Biochemist: Which surface does the binder cover? The target is a bacterial cupin domain protein: MPFIDIENMTPIEPLPGCRLRTPYGENLMLSHVDMDEGAAIPTHDHPHEQGGIVLKGKLELTIDGEARILEAGQMYIIPPNTPHKAVAVDGPAVALDVFSPVREDYAEAFNKYIPAD

The starting design is a 93-residue minibinder: MEEILSLEEIKEKLEKIYNELKANIGASSEERRALYKKFKSEEYMKGLIQLLKSENKEIRTLAQKIIGMFEFNMGTPKEVAEAFEKLFKILNQ

Backbone model:
Amino acid sequence: MPFIDIENMTPIEPLPGCRLRTPYGENLMLSHVDMDEGAAIPTHDHPHEQGGIVLKGKLELTIDGEARILEAGQMYIIPPNTPHKAVAVDGPAVALDVFSPVREDYAEAFNKYIPAD
Amino acid sequence: MEEILSLEEIKEKLEKIYNELKANIGASSEERRALYKKFKSEEYMKGLIQLLKSENKEIRTLAQKIIGMFEFNMGTPKEVAEAFEKLFKILNQ
């Protein structure tokens, strides 16, 4: 479906306090990330290129060892296979991430909540 | 999951995972992916899944975190080992 009603999608919660909604097409995945205050996504990397924008709150994002606190409207691009981690600081945070190509692991978890036609 | 594990059985399964994590602290990203894929098997996950039903909220939160790190290939072996160390501390009280 080309139009996405994100608010009515059931999130997955891969880590405590991190709720993800990950609709996707053929080549892109959108990942809406809703984080409780102090919630963290631990250090990881993946072959998928990742871009993103903070939508609400403050996100401390560490990319390849360089940490910055990002506020709403600030963006990032994380090259393939680049270590990164994130923490919601000074309150809850919301970010939109884009992955290319589609992350198969998130797609598999997300498909459990897509209604049958 | 038909089988209910005792606390001692859970600890034994968790220590097995922990020892492998400690042996692989320097794992590359590719080696880490292979290691966590191994830990996602039912044999290794039984104890963690049972801990999701613990009366103790901190145990449930740590179990959820560790499961998520394996499921989504997140956390260095050191970060995962640190989560296990916190979990053991509570389980041994």

Structural biologist: It covers mainly two target loops, I12 to P16 and P42 to P47, with the adjoining strand residue I41 and a helix bearing Y106 and A109. All structures and binding effects here are computed, so however reasonable they sound, none is a measurement.

Biochemist: With the starting design as the reference, what does the first trial, R33K/M69F/E79Q, do to the binder?

Structural biologist: It is predicted to impair binding severely. In the reference, the binder's R33 forms a salt bridge with target D45, M69 rests on P42, and E79 hydrogen-bonds to T43. The variant has no reliable pose, so I can't assign the loss to any one change.

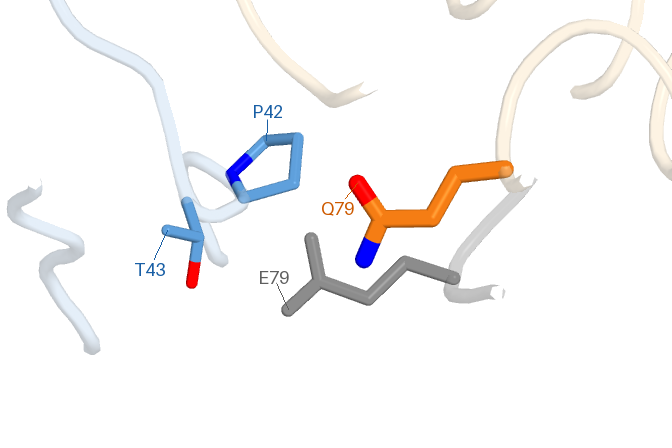
E79Q beside target P42 and T43, with the old side chain gray, the new one orange and target residues blue. Dashes in these pictures mark polar contacts in a single prediction; a bond that most other predictions lack is treated as absent in the text.

Biochemist: And T61Y/M69E/T76L?

Structural biologist: Again, a much weaker binder is expected, with no dependable placement. The original residues lie against target P16, P42 and T43, respectively. A charged glutamate may suit the nonpolar P42 ring poorly, but that change isn't tested alone.

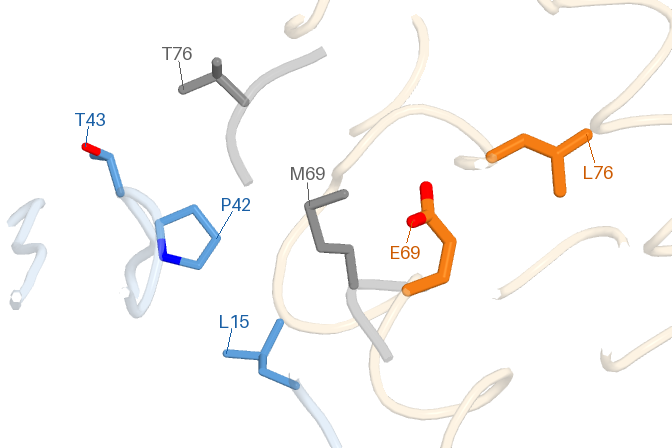
M69E and T76L near target L15, P42 and T43.

Biochemist: What about M74R by itself?

Structural biologist: That is predicted to impair binding greatly. From a binder loop, M74 nestles among target L15, I41, P42 and H44. Arginine gives no convincing pose, probably because this largely nonpolar pocket cannot compensate for burying a charge.

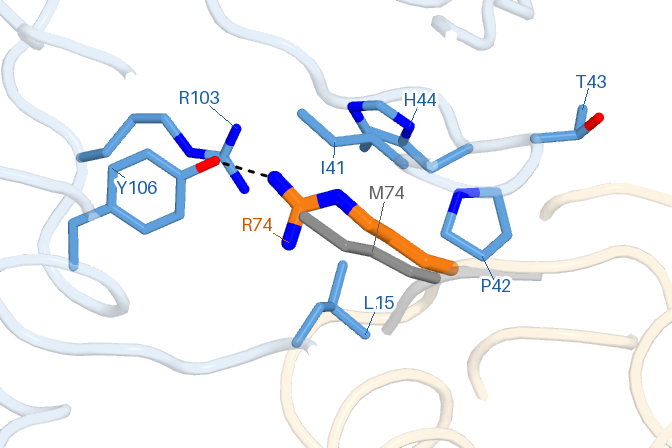
M74R with target L15, I41, P42 and H44.

Biochemist: And M74F at the same spot?

Structural biologist: Predicted binding is essentially unchanged. Phenylalanine keeps methionine's partners and also reaches target Y106. The pocket seems to accept an aromatic ring, but the added contact brings no clear gain, so M74 stays.

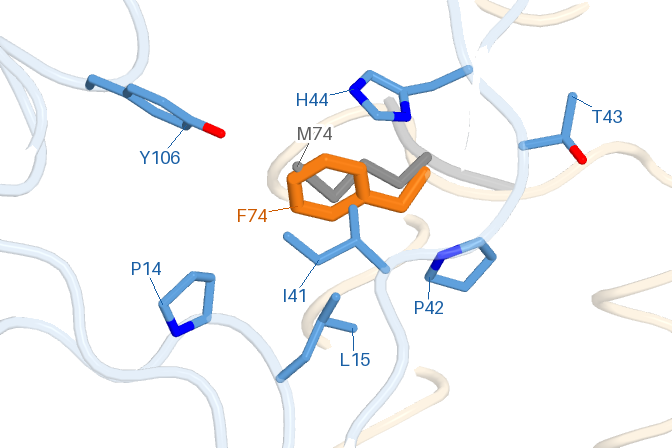
M74F among target L15, I41, P42, H44 and Y106.

Biochemist: What happens with F72I?

Structural biologist: We expect a weaker binder. F72, on the binder's fourth helix, spans target P14, Y106 and A109. Isoleucine keeps P14 and Y106 and meets L15, but loses A109, while the binder's M74 now touches Y106. I infer that a broad ring covers this patch better than a short, branched chain.

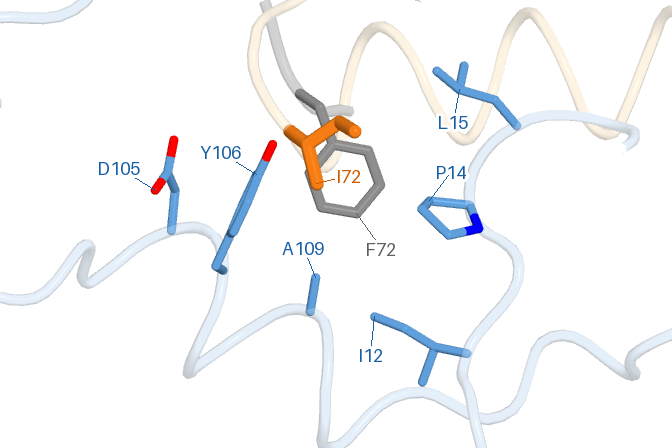
F72I against target P14, L15, Y106 and A109.

Biochemist: And Q64H, on that same helix?

Structural biologist: It is predicted to improve binding. Glutamine hydrogen-bonds to the backbone of target E13 and leans on P16. Histidine preserves both and adds packing against E13 and L15, so its ring apparently fits the loop more closely while still offering a polar partner. This becomes the reference.

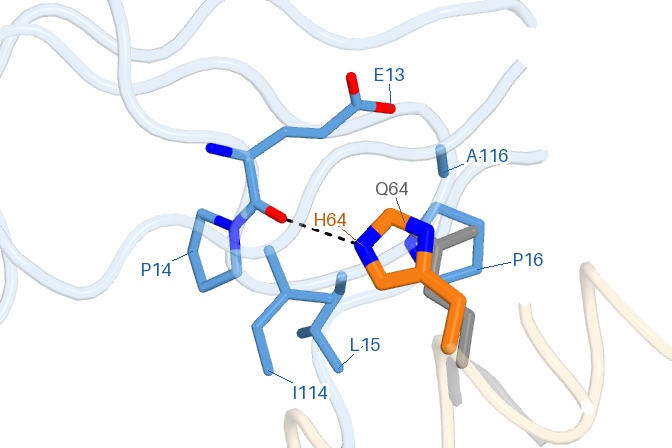
Q64H alongside target E13, L15 and P16.

Biochemist: How does T61I/I67V/M74A compare with it?

Structural biologist: It is expected to be a weaker binder. I61 still meets target P16, and V67 gives up only a marginal touch on target I114. A74 retains P42 but loses L15, I41 and H44. The emptied pocket is the likeliest cause, though the changes come together.

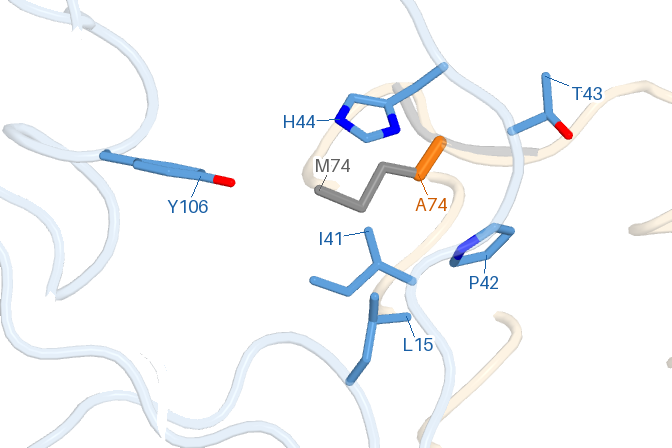
M74A with target L15, I41, P42 and H44.

Biochemist: What of K65V/M74L/E79W?

Structural biologist: The combination is predicted to impair binding sharply, and its placement is uncertain. It alters the binder residues facing target P16, the pocket and T43. Tryptophan cannot accept hydrogen bonds as glutamate does, which may matter, but the two other changes could too.

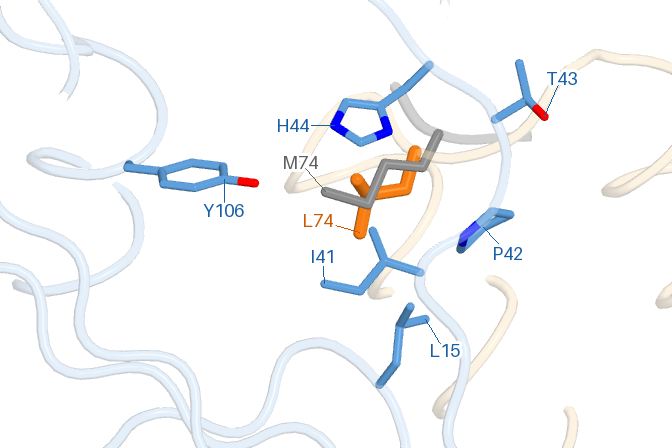
M74L near target L15, I41, P42 and H44.

Biochemist: And H64F/F72I/E79T?

Structural biologist: A far weaker binder is expected, without a trustworthy pose. Phenylalanine has no side-chain group to hydrogen-bond to target E13, threonine may be too short to reach T43, and F72I is already unfavorable alone. Their shares can't be separated.

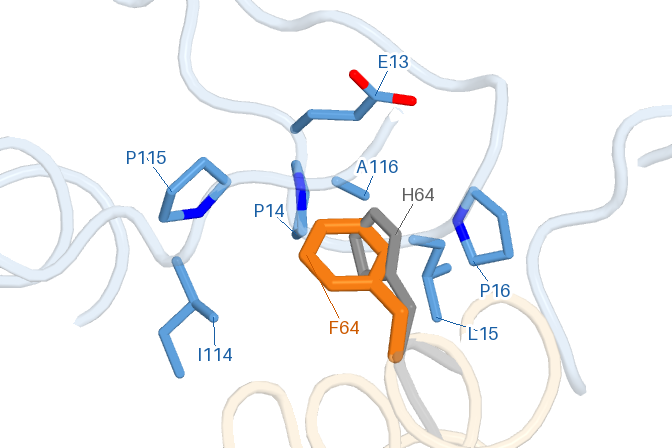
H64F near target E13, L15 and P16, with the variant laid onto the earlier design's pose.

Biochemist: How about T61V/H64R/E79H?

Structural biologist: This too is predicted to impair binding heavily. The reference uses these positions to hold the target's E13 to P16 stretch and T43. Arginine and histidine can form hydrogen bonds, but perhaps not with the geometry needed there. With no settled pose, that remains a guess.

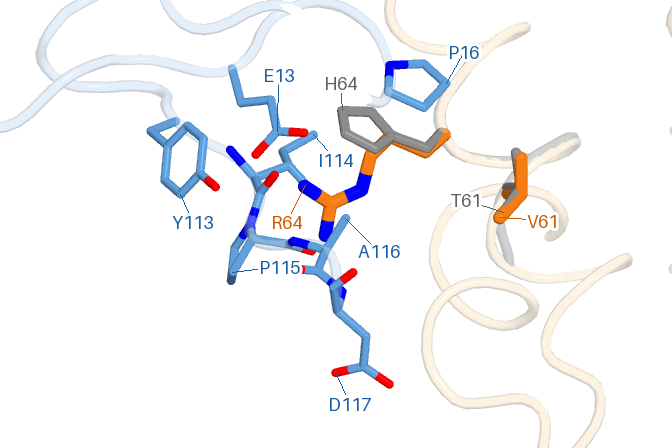
H64R and T61V near target E13 and P16, with the variant laid onto the earlier design's pose.

Biochemist: What does L52F do on the binder's third helix?

Structural biologist: It is predicted to leave binding about where it is. Both side chains rest against target I114, outside the main site, and the ring finds no new partner. The reference keeps leucine.

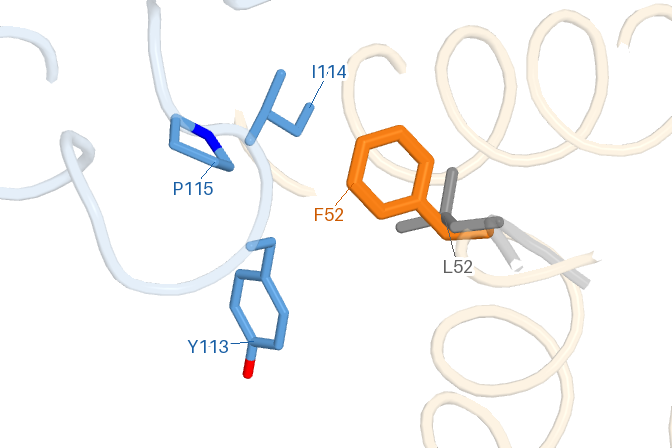
L52F beside target Y113, I114 and P115.

Biochemist: And R33T/M74L/G75L?

Structural biologist: It is expected to be a much weaker binder, and no credible pose emerges. Threonine cannot supply R33's salt bridge to target D45. The binder's G75 makes a backbone hydrogen bond with target T43, and leucine might distort that loop. M74L again has company, so its own effect is unknown.

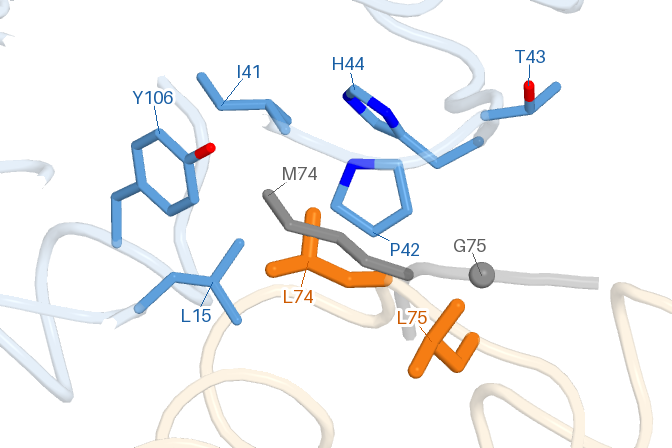
M74L and G75L near target I41, P42, T43 and H44.

Biochemist: What comes of S41A/I49R/K65A?

Structural biologist: Together they are predicted to improve binding, and all three enter the reference. Binder positions 41 and 49 have no persistent target contact before or after, and A65 touches target P16 as lysine does. The contacts don't explain the gain.

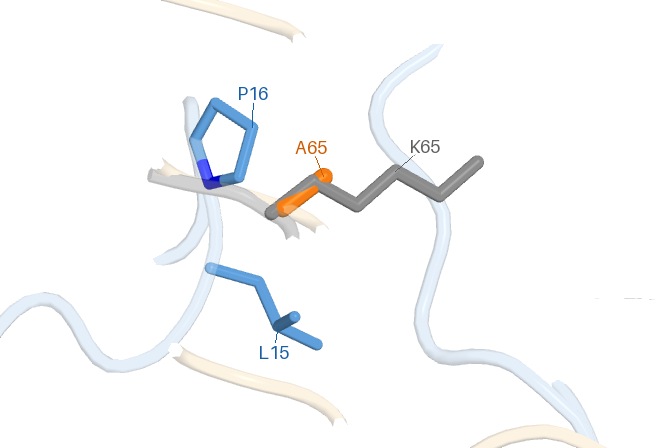
K65A next to target L15 and P16.

Biochemist: And H64I on that background?

Structural biologist: It is predicted to impair binding substantially. Isoleucine keeps only target P16, losing the hydrogen bond to the E13 backbone and the packing on E13 and L15. As a lone change, it suggests that nonpolar bulk cannot replace histidine's polarity and shape.

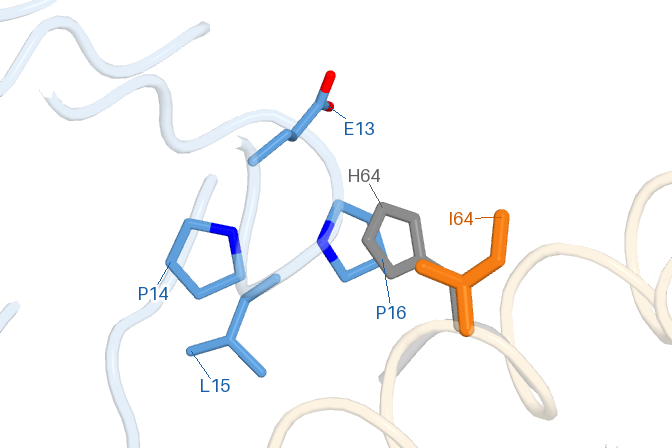
H64I alongside target E13, L15 and P16.

Biochemist: What about R32K/M74F/K78E?

Structural biologist: That is expected to be a stronger binder, and it becomes the reference. F74 again adds target Y106 to its pocket contacts. K32 loses arginine's salt bridge to target D45 and merely grazes T43 and H44, while position 78 makes no lasting contact either way. M74F alone is neutral in the earlier background, so I can't credit a single change.

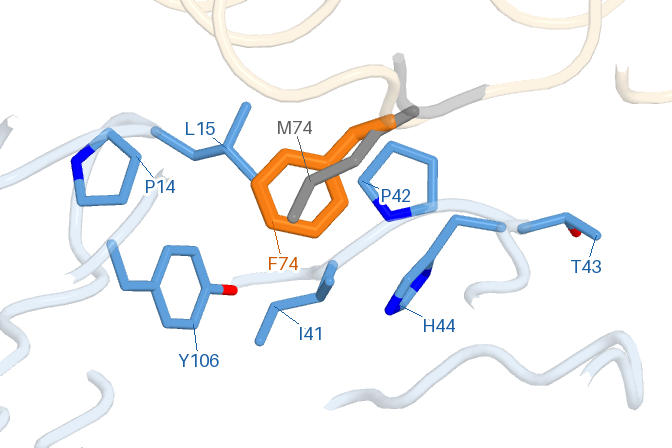
M74F surrounded by target L15, I41, P42, H44 and Y106.

Biochemist: And F72M/N73G/F74W?

Structural biologist: Those are predicted to impair binding. W74 reaches further, adding target P14, C18 and L20 and hydrogen-bonding to Y106. However, M72 loses A109, and the binder's A65 leaves P16. Position 73 just brushes target H44 in both versions. Tryptophan may push the binder out of position, or losing the F72 ring may outweigh the new contacts.

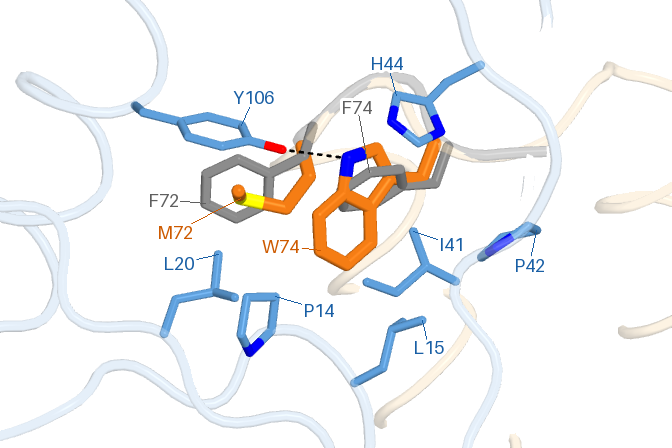
F74W and F72M among target P14, L15, L20 and Y106.

Biochemist: Which design comes out best overall?

Structural biologist: The one carrying R32K/S41A/I49R/H64/A65/F74/E78, where the latter four arise from Q64H/K65A/M74F/K78E. It has a confidently modelled interface and is expected to be a far stronger binder than the start. Its sequence is: MEEILSLEEIKEKLEKIYNELKANIGASSEEKRALYKKFKAEEYMKGLRQLLKSENKEIRTLAHAIIGMFEFNFGTPEEVAEAFEKLFKILNQ

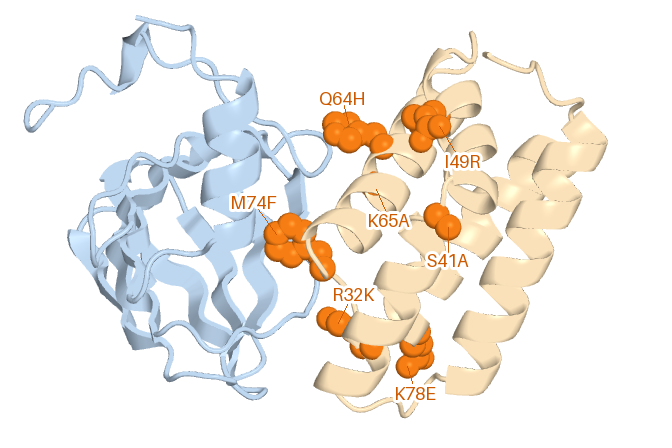
The whole final complex, with the target pale blue, the binder pale orange and side chains that differ from the start as orange spheres.

Biochemist: So what does this target want from a binder?

Structural biologist: The predictions favor methionine or phenylalanine at binder position 74, filling the pocket of target L15, I41, P42 and H44. They favor phenylalanine at 72, across P14, Y106 and A109, and histidine at 64, which both packs on the target loop and hydrogen-bonds to the E13 backbone. Binder T61 and A65 cover P16, and M69 covers P42.

On the polar side, the best design keeps S29 and R33 on target D45, and G75, T76 and E79 on T43, though none of these is changed alone. The R32 salt bridge appears dispensable. The predictions argue against arginine at 74 and isoleucine at 64 or 72. They also give reason for caution with alanine or tryptophan at 74, since an underfilled pocket may cost binding and extra contacts don't guarantee a gain.